# A minibinder against Leptospira holo-[acyl-carrier-protein] synthase

The target was holo-[acyl-carrier-protein] synthase from Leptospira: MKLRSQPLPSFESITSPYASVGVDLTFIPEFKESLQDKATFFFKITFTDWERKKGETKPENQRAGFFAGRYAAKEALIKALDGYRLFQKPDLNVNYSEIEIRNDDYGRPYFRFYGNFETYLNNIKPNSIRLSISHTGDYAFSEVLLIF

The starting minibinder had the sequence: GERERKRAIWRAAEPVLERIDELRQQGRYDEAIALAESGRARFAAIRLLTPVIGRLIRNHTSEREQAAQALQ

Computed backbone of the complex, before any changes:
């Protein structure tokens, strides 16, 4: 016999504060293959011009990890936004070249947004967006926390 | 081996991704979605491409709906 759980509250009834989390785990060697195969269109639609140029400054053996971490960060952000809109129709066309990861003067990653993505975030006005990126072995891991 | 097979799949996927975007730019959303759907199975061995193609399908479906609403 299975116990019947209580109905979950609808997200329309939750006012605030709340957080939404997104995570992504990206296999670095797969990015290594994309770089060797000159997957230029994939990179054009996935990374900003600044990110692509920044990656070019990295030693060749570090480029795949650099891009994998940024890819994971963008995936994690989208997942966090999906959690914010749980049970609701998607309301944003996602263009990864409008999402850019920079580092502060101390090496901490943060997002910059452009175009439609910037406008969308200005409309929903999260209190904060937190990003962490880690690399271990063959994986890049990113976590994004949206706090409203 | 497996690396050579995956390299061949990447090489085949690049022009398909480009064609999907060309169709979108021309407003041919049904064709872009259909091509992206066929690519989902064809390129599944490259894990990075699964969420990219899924996102292309979602975006182009939304663009089709927006274009249809603008004509009403």
């Amino acid at each position: 016999m299975k116990l019947r759980s209580q109905p979950l509250p609808s997200f329309e009834s939750i006012t605030s504060p709340y957080a939404s989390v997104g995570v992504d785990l990206t296999f670095i060697p797969e990015f290594k293959e994309s770089l060797q195969d000159k997957a230029t269109f994939f990179f054009k639609i996935t990374f900003t011009d600044w990110e692509r140029k920044k990656g070019e400054t990295k030693p060749e053996n570090q480029r795949a990890g650099f891009f994998a971490g940024r890819y994971a960060a963008k995936e994690a952000l989208i997942k966090a936004l999906d959690g914010y809109r749980l049970f609701q129709k998607p309301d944003l066309n996602v263009n990864y070249s409008e999402i850019e990861i920079r580092n502060d003067d101390y090496g901490r990653p943060y997002f910059r947004f452009y175009g439609n993505f910037e406008t969308y975030l200005n409309n929903i006005k999260p209190n904060s967006i937190r990003l962490s990126i880690s690399h271990t072995g063959d994986y890049a891991f990113s976590e994004v926390l949206l706090i409203f | 081996g497996e690396r050579e097979r995956k390299r061949a799949i990447w090489r085949a996927a690049e022009p398909v991704l480009e064609r999907i975007d060309e169709l979108r730019q021309q407003g041919r959303y049904d064709e872009a979605i259909a091509l992206a759907e066929s690519g989902r199975a064809r390129f599944a061995a490259i894990r990075l491409l699964t969420p990219v193609i899924g996102r292309l399908i979602r975006n182009h479906t939304s663009e089709r709906e927006q274009a249809a609403q603008a004509l009403q």

Nothing here was measured; every structure and every effect on binding is a prediction.

## Polar contacts of the first and third helices

The first candidate carried phenylalanine in place of Asn59, in the binder's third helix, and was predicted to be a neutral change. Asparagine had rested against the target's loop residues Asn93 and Val94 and hydrogen-bonded to the Val94 backbone. The ring kept only the Asn93 contact, but the binder's Arg58 now reached Val94, perhaps in compensation. The starting sequence remained the best design so far.

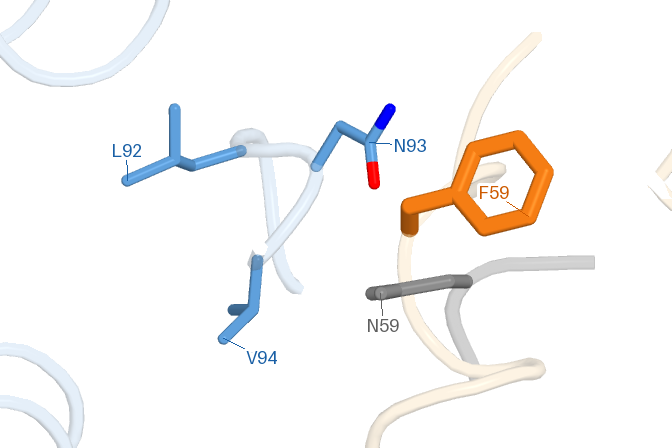
Phenylalanine in place of Asn59 near Asn93 and Val94, with the old side chain gray, the new one orange and the target's residues blue. In every panel, a dashed line is a polar contact in that particular model; only those that persist from model to model count as bonds in the text.

Introduced into the first helix, tyrosine in place of Glu14 produced a predicted loss in binding. Glutamate had lain against the target's Ala39 and Phe41 and hydrogen-bonded to the backbone of Thr40, Phe41 and Phe42. Tyrosine gave no reliable model of the complex, plausibly because a phenol cannot gather backbone amides as a carboxylate can.

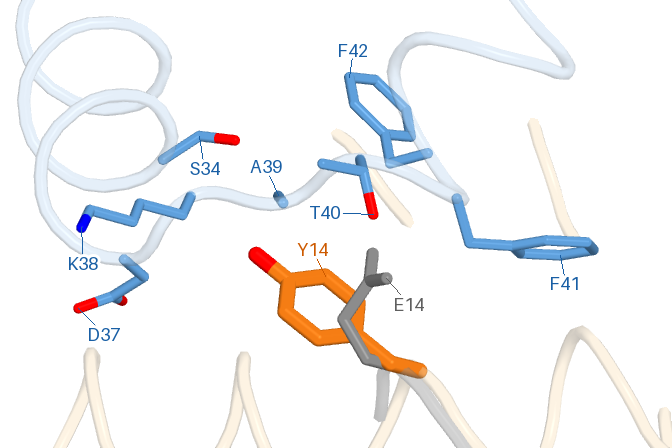
Tyrosine in place of Glu14, with the target's Ser34 and Asp37 through Phe42.

Aspartate in place of both Glu14 and Leu48 left the modelled stability of the complex about unchanged. Asp14 still bonded to the backbone of the target's Phe41 and Phe42. Leu48, in the third helix, had nestled against the target's Glu30, Phe31 and Tyr71; Asp48 held on to Tyr71 alone and brought a like charge near Glu30. Opposing effects may have cancelled, and neither change was kept.

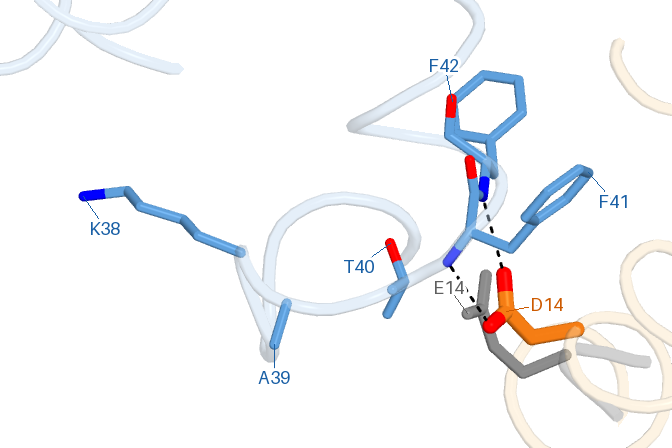
Aspartate in place of Glu14, with the target's Lys38 through Phe42.

Aspartate in place of Arg55 with lysine in place of Arg58 probably made a far worse binder. These third-helix arginines had formed salt bridges with the target's Glu75 and Asp82, respectively, and Arg55 had also hydrogen-bonded to its Tyr96. No dependable binding arrangement emerged. Reversing a charge opposite an acidic surface was a likely cause, though this candidate could not separate the two changes.

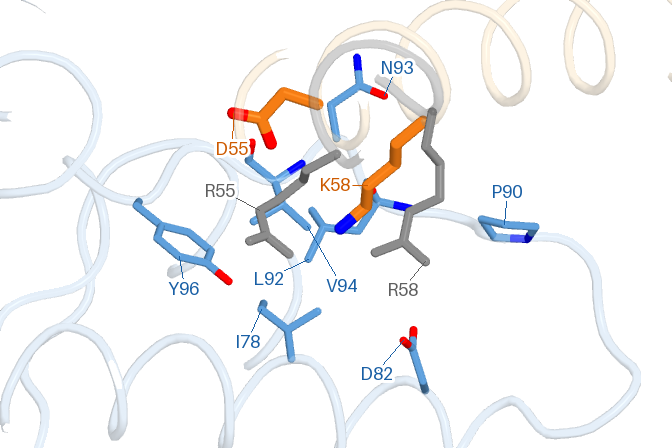
Aspartate and lysine in place of Arg55 and Arg58, laid onto the earlier design's pose, with the target's Asp82, Pro90, Val94 and Tyr96.

## Around the target's Phe42 and Tyr71

Threonine in place of Pro51, in the third helix, produced a predicted gain in binding. Proline had leaned on the target's Glu75, whereas threonine only grazed Tyr71, Glu75 and Tyr96. The binder's Leu17 and Leu48 both came into contact with the target's Phe42, although Leu48 lost a backbone hydrogen bond to Tyr71. Removing proline may have let the helix settle differently, which would make the benefit indirect. This candidate became the best design so far.

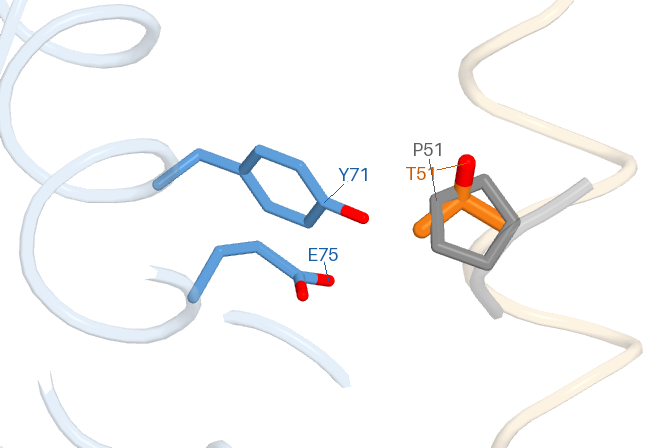
Threonine in place of Pro51, with the target's Tyr71 and Glu75.

Phenylalanine in place of Trp10, in the first helix, destabilized the modelled complex. Tryptophan had spanned the target's Glu33, Ser34 and Phe42. The smaller ring retained Glu33 and Ser34 but fell short of Phe42, suggesting that the reach of the indole mattered more than aromatic character alone.

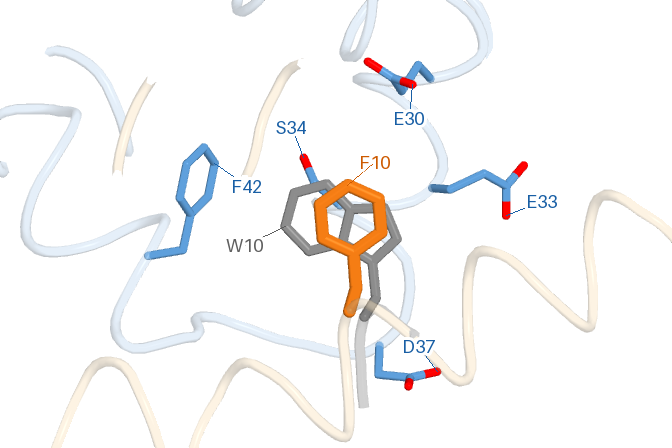
Phenylalanine in place of Trp10, with the target's Glu33, Ser34 and Phe42.

Tryptophan in place of Glu14 probably made a far worse binder. The glutamate's hydrogen bonds to the backbone of the target's Phe41 and Phe42 had no counterpart in an indole, and, as with tyrosine, no convincing complex was modelled. A bulky ring seemed ill suited to a site that offered backbone amides.

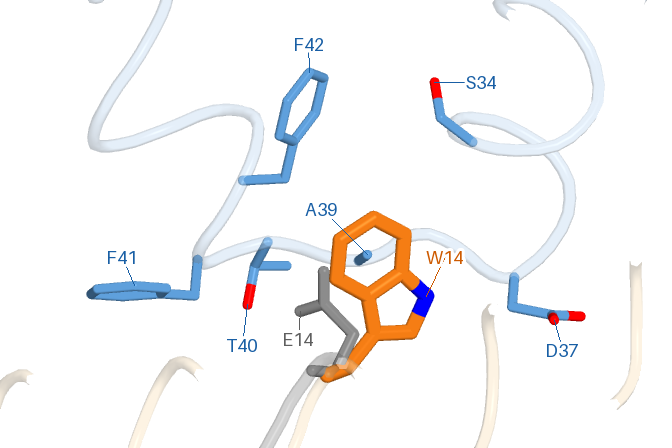
Tryptophan in place of Glu14, with the target's Ala39 through Phe42.

Introduced into the best design so far, histidine in place of Val52 produced a predicted loss in binding. This third-helix valine had sat against the target's Phe42 and Tyr71. Histidine exchanged Tyr71 for Tyr96, while the binder's Arg11 lost a salt bridge to the target's Asp37 and its Ser62 lost a hydrogen bond to Asn93. The larger, polar ring may have shifted the whole binder.

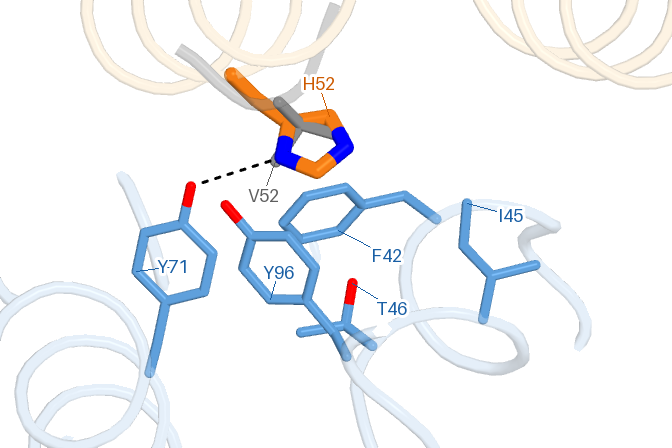
Histidine in place of Val52, with the target's Phe42, Tyr71 and Tyr96.

Valine in place of Leu48 was predicted to stabilize the complex. Leucine had touched the target's Glu30, Phe31, Phe42 and Tyr71, with a backbone hydrogen bond to Glu30. Valine gave up Glu30 in this model but kept the aromatic partners. A compact hydrophobic group may have fitted more easily among the rings, though the contacts alone did not explain the gain. Val48 joined Thr51 in the best design so far.

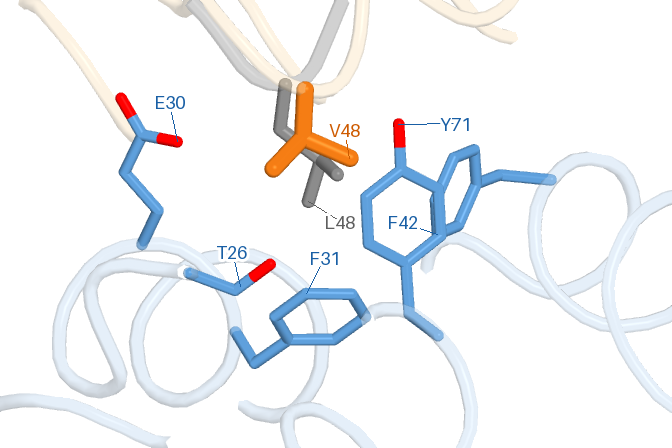
Valine in place of Leu48, with the target's Glu30, Phe31, Phe42 and Tyr71.

Tyrosine in place of Arg47, early in the third helix, was probably a neutral change. Both residues hydrogen-bonded to the target's Glu30 through their own backbone, which would explain why the side chain made little difference. Arginine was retained.

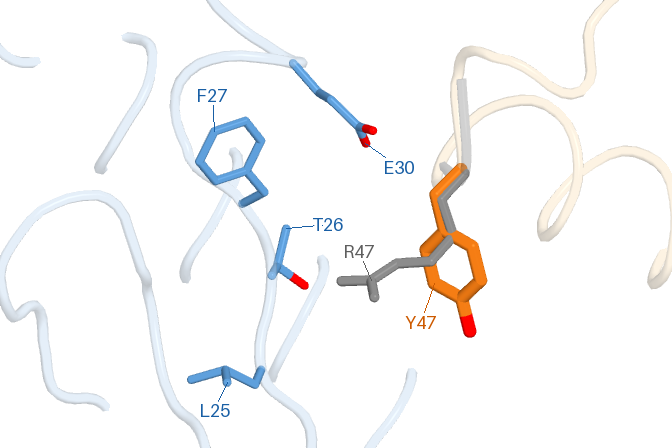
Tyrosine in place of Arg47, with the target's Thr26, Phe27 and Glu30.

## The acidic patch at the target's Glu75

Introduced into the best design so far, leucine in place of Arg55 produced a large predicted loss in binding. Arginine had paired with the target's Glu75 while lying along Ile78 and Tyr96. Leucine reached Val94 and Tyr96 but could form no salt bridge, and the binder's Val52 slipped off Tyr96. Hydrophobic contact apparently could not substitute for the charge.

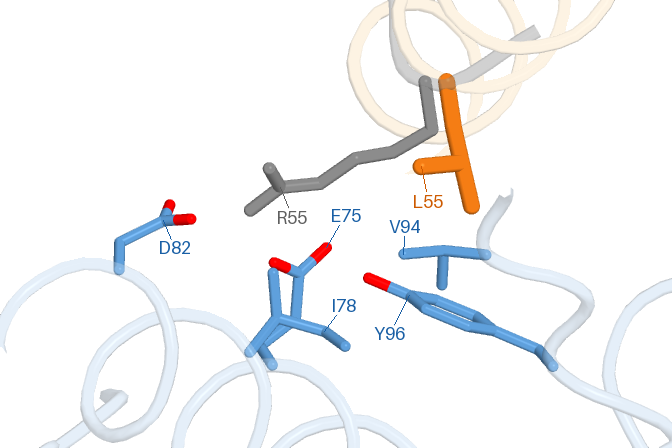
Leucine in place of Arg55, with the target's Glu75, Ile78, Val94 and Tyr96.

Aspartate in place of Arg55, this time alone, strongly destabilized the modelled complex. It touched the target's Val94 and hydrogen-bonded to Tyr96, but set a negative charge beside Glu75, where arginine had supplied a positive one. Lost attraction and added repulsion presumably outweighed the hydrogen bond. This change could by itself have accounted for the earlier result with Lys58.

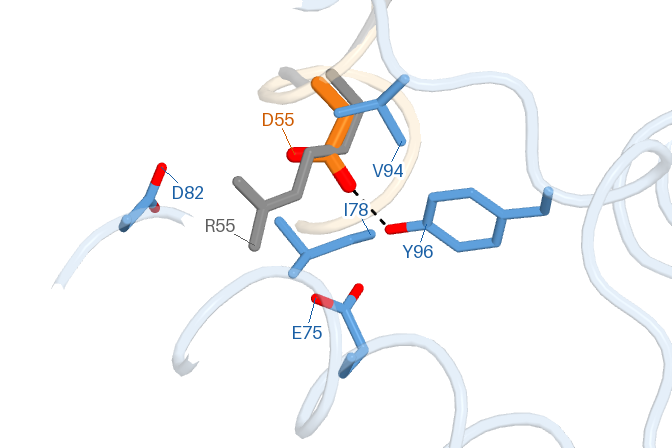
Aspartate in place of Arg55, with the target's Glu75, Asp82 and Tyr96.

## Along the target's Glu33 to Phe42 stretch and its Asn93 loop

Leucine in place of Trp10 probably made a far worse binder. Like phenylalanine, it stayed against the target's Glu33 and Ser34, but it missed Ala39 and Phe42, both touched by tryptophan in the best design so far. The position appeared to need a broad side chain that extended to Phe42.

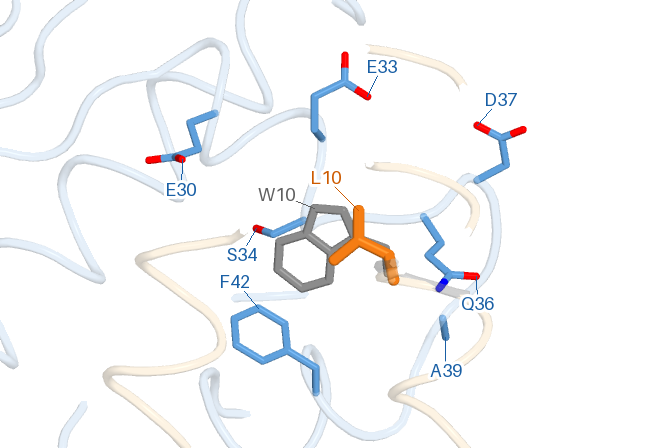
Leucine in place of Trp10, with the target's Glu33, Ser34, Ala39 and Phe42.

Introduced into the best design so far, valine in place of Glu14 produced a large predicted loss in binding. Valine merely touched the target's Thr40, surrendering the contacts with Ala39 and Phe41 and all the hydrogen bonds to the backbone. Since a small nonpolar residue fared badly, as the large rings had, the missing carboxylate was the likely common cause.

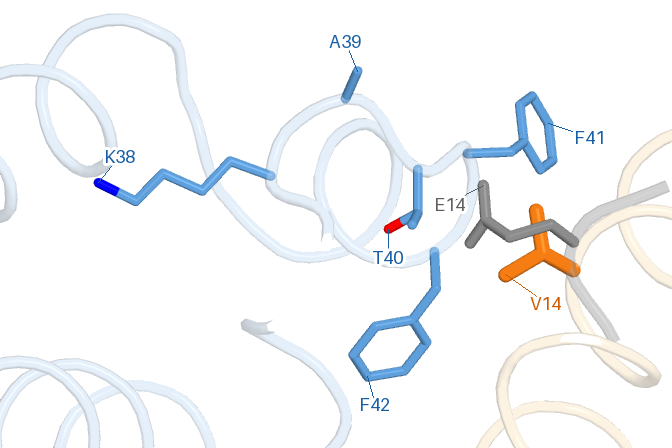
Valine in place of Glu14, with the target's Ala39 through Phe42.

Leucine in place of Asn59 greatly destabilized the modelled complex. It kept contact with the target's Asn93 but lost Val94, including the backbone hydrogen bond, and the binder's Val52 left the target's Tyr96. Phenylalanine had shed the same bond in the starting design without a predicted penalty, so that loss was not a full explanation. Side-chain shape or the intervening changes may have mattered.

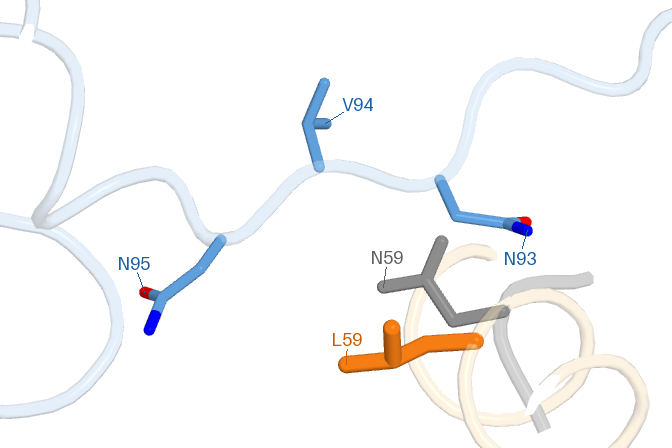
Leucine in place of Asn59, with the target's Asn93, Val94 and Asn95.

Arginine in place of Lys6 with aspartate in place of Glu14, both in the first helix, probably made a better binder. Lysine had made no lasting contact, whereas Arg6 lay against the target's Glu33 and formed a salt bridge with it. Asp14 no longer touched the target's Ala39 or bonded to Thr40, but it rested on Thr40 and Phe41 and preserved the hydrogen bonds to the Phe41 and Phe42 backbone. The binder's Val52 lost contact with Phe42. Neither change was tried alone, so the credit belonged to the pair, and both entered the best design so far.

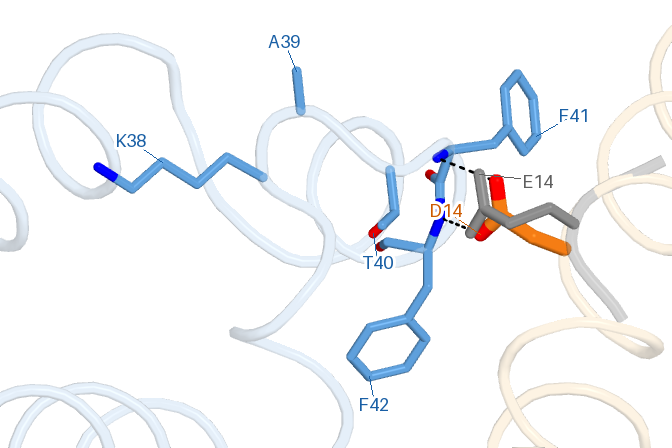
Aspartate in place of Glu14, beside the target's Thr40, Phe41 and Phe42.

## The third helix against the target's Tyr96

Introduced together, threonine in place of Val52 and valine in place of Asn59 produced a predicted loss in binding. Val52 had lain between the target's Tyr71 and Tyr96; threonine, similar in shape but polar, touched Phe42 instead. Val59 kept the target's Asn93 and lost Val94 along with the hydrogen bond. The binder's Arg6 also lost its salt bridge to Glu33. Either change could have been responsible.

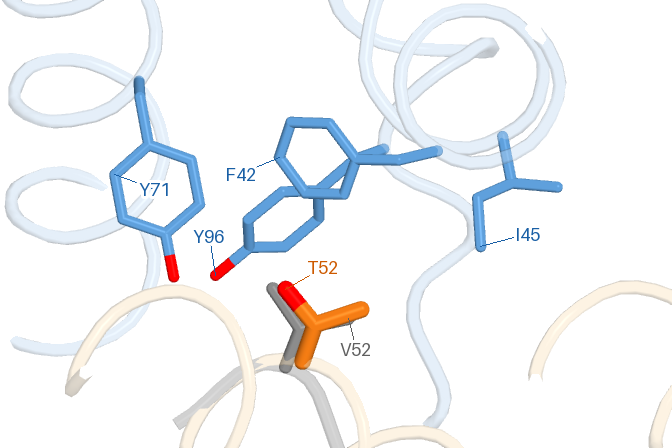
Threonine in place of Val52, with the target's Phe42, Tyr71 and Tyr96.

Leucine in place of Arg55, now alongside Arg6 and Asp14, again destabilized the modelled complex, though less severely. Arginine here bridged both Glu75 and Asp82 of the target and lay across Ile78, Val94 and Tyr96. Leucine retained only Val94 and Tyr96, reinforcing the inference that this site called for a long, positively charged side chain.

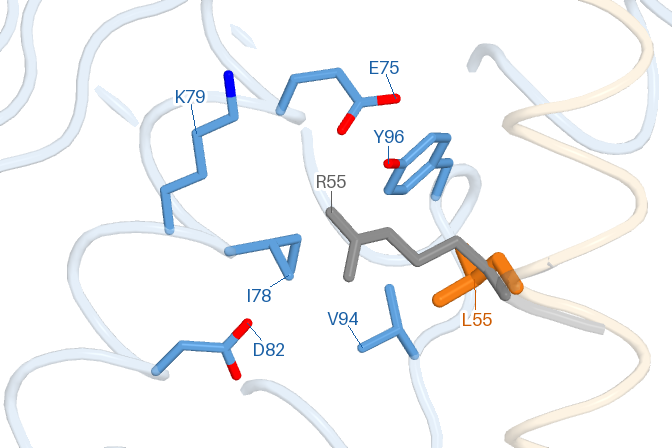
Leucine in place of Arg55, with the target's Glu75, Ile78, Asp82, Val94 and Tyr96.

Histidine in place of Val52, in this same background, probably made a far worse binder. It touched the target's Phe42, Ile45 and Tyr96 but again abandoned Tyr71, as threonine had. Its new neighbours evidently did not compensate, which suggested that a small nonpolar group suited this aromatic surface better.

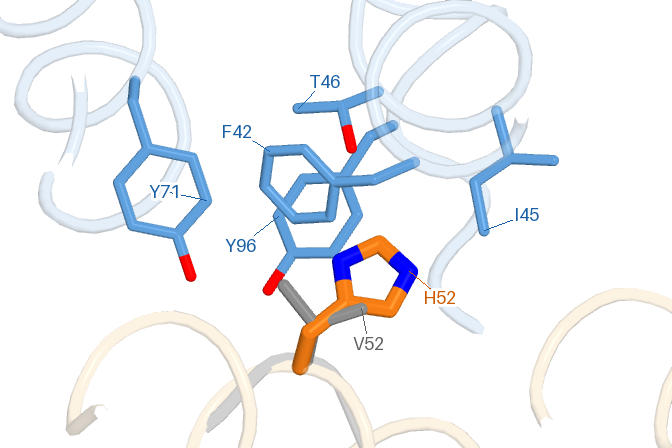
Histidine in place of Val52, with the target's Phe42, Ile45, Tyr71 and Tyr96.

## The interface as a whole

The best design overall carried Arg6, Asp14, Val48 and Thr51. It was predicted to bind far better than the starting design, and its interface was modelled with confidence.

Its sequence was: GERERRRAIWRAADPVLERIDELRQQGRYDEAIALAESGRARFAAIRVLTTVIGRLIRNHTSEREQAAQALQ

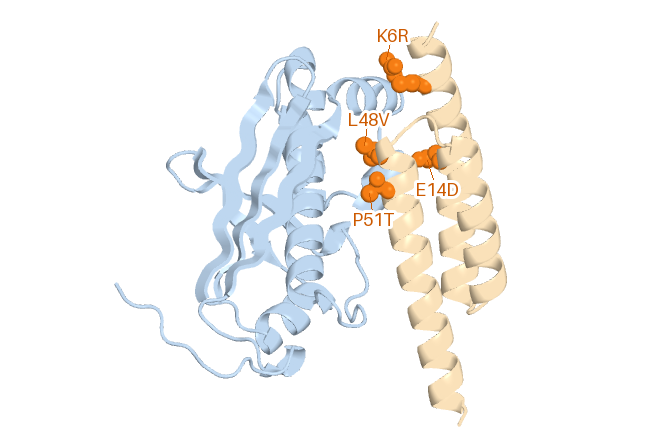
The whole final complex, with the target pale blue, the binder pale orange and the side chains that differ from the start as orange spheres.

On the binder's first helix, the predictions favored tryptophan at position 10, large enough to reach the target's Phe42, and a carboxylate at position 14 to accept hydrogen bonds from the Phe41 and Phe42 backbone. Arginine at position 6, facing the target's Glu33, was favored in combination with Asp14.

On the third helix, they favored valines at positions 48 and 52 against the target's aromatic cluster of Phe31, Phe42, Tyr71 and Tyr96, and threonine over proline at position 51. Position 55 called for arginine, whose charge met the target's Glu75 and Asp82 while its long stem lay on nonpolar neighbours. Asparagine was the safest choice at position 59, although phenylalanine was tolerated in the starting design, and position 47 accepted either arginine or tyrosine.

The changes to avoid, by these predictions, were smaller residues at position 10, aromatic or nonpolar ones at 14, histidine at 52, leucine at 59, and loss or reversal of the positive charge at 55.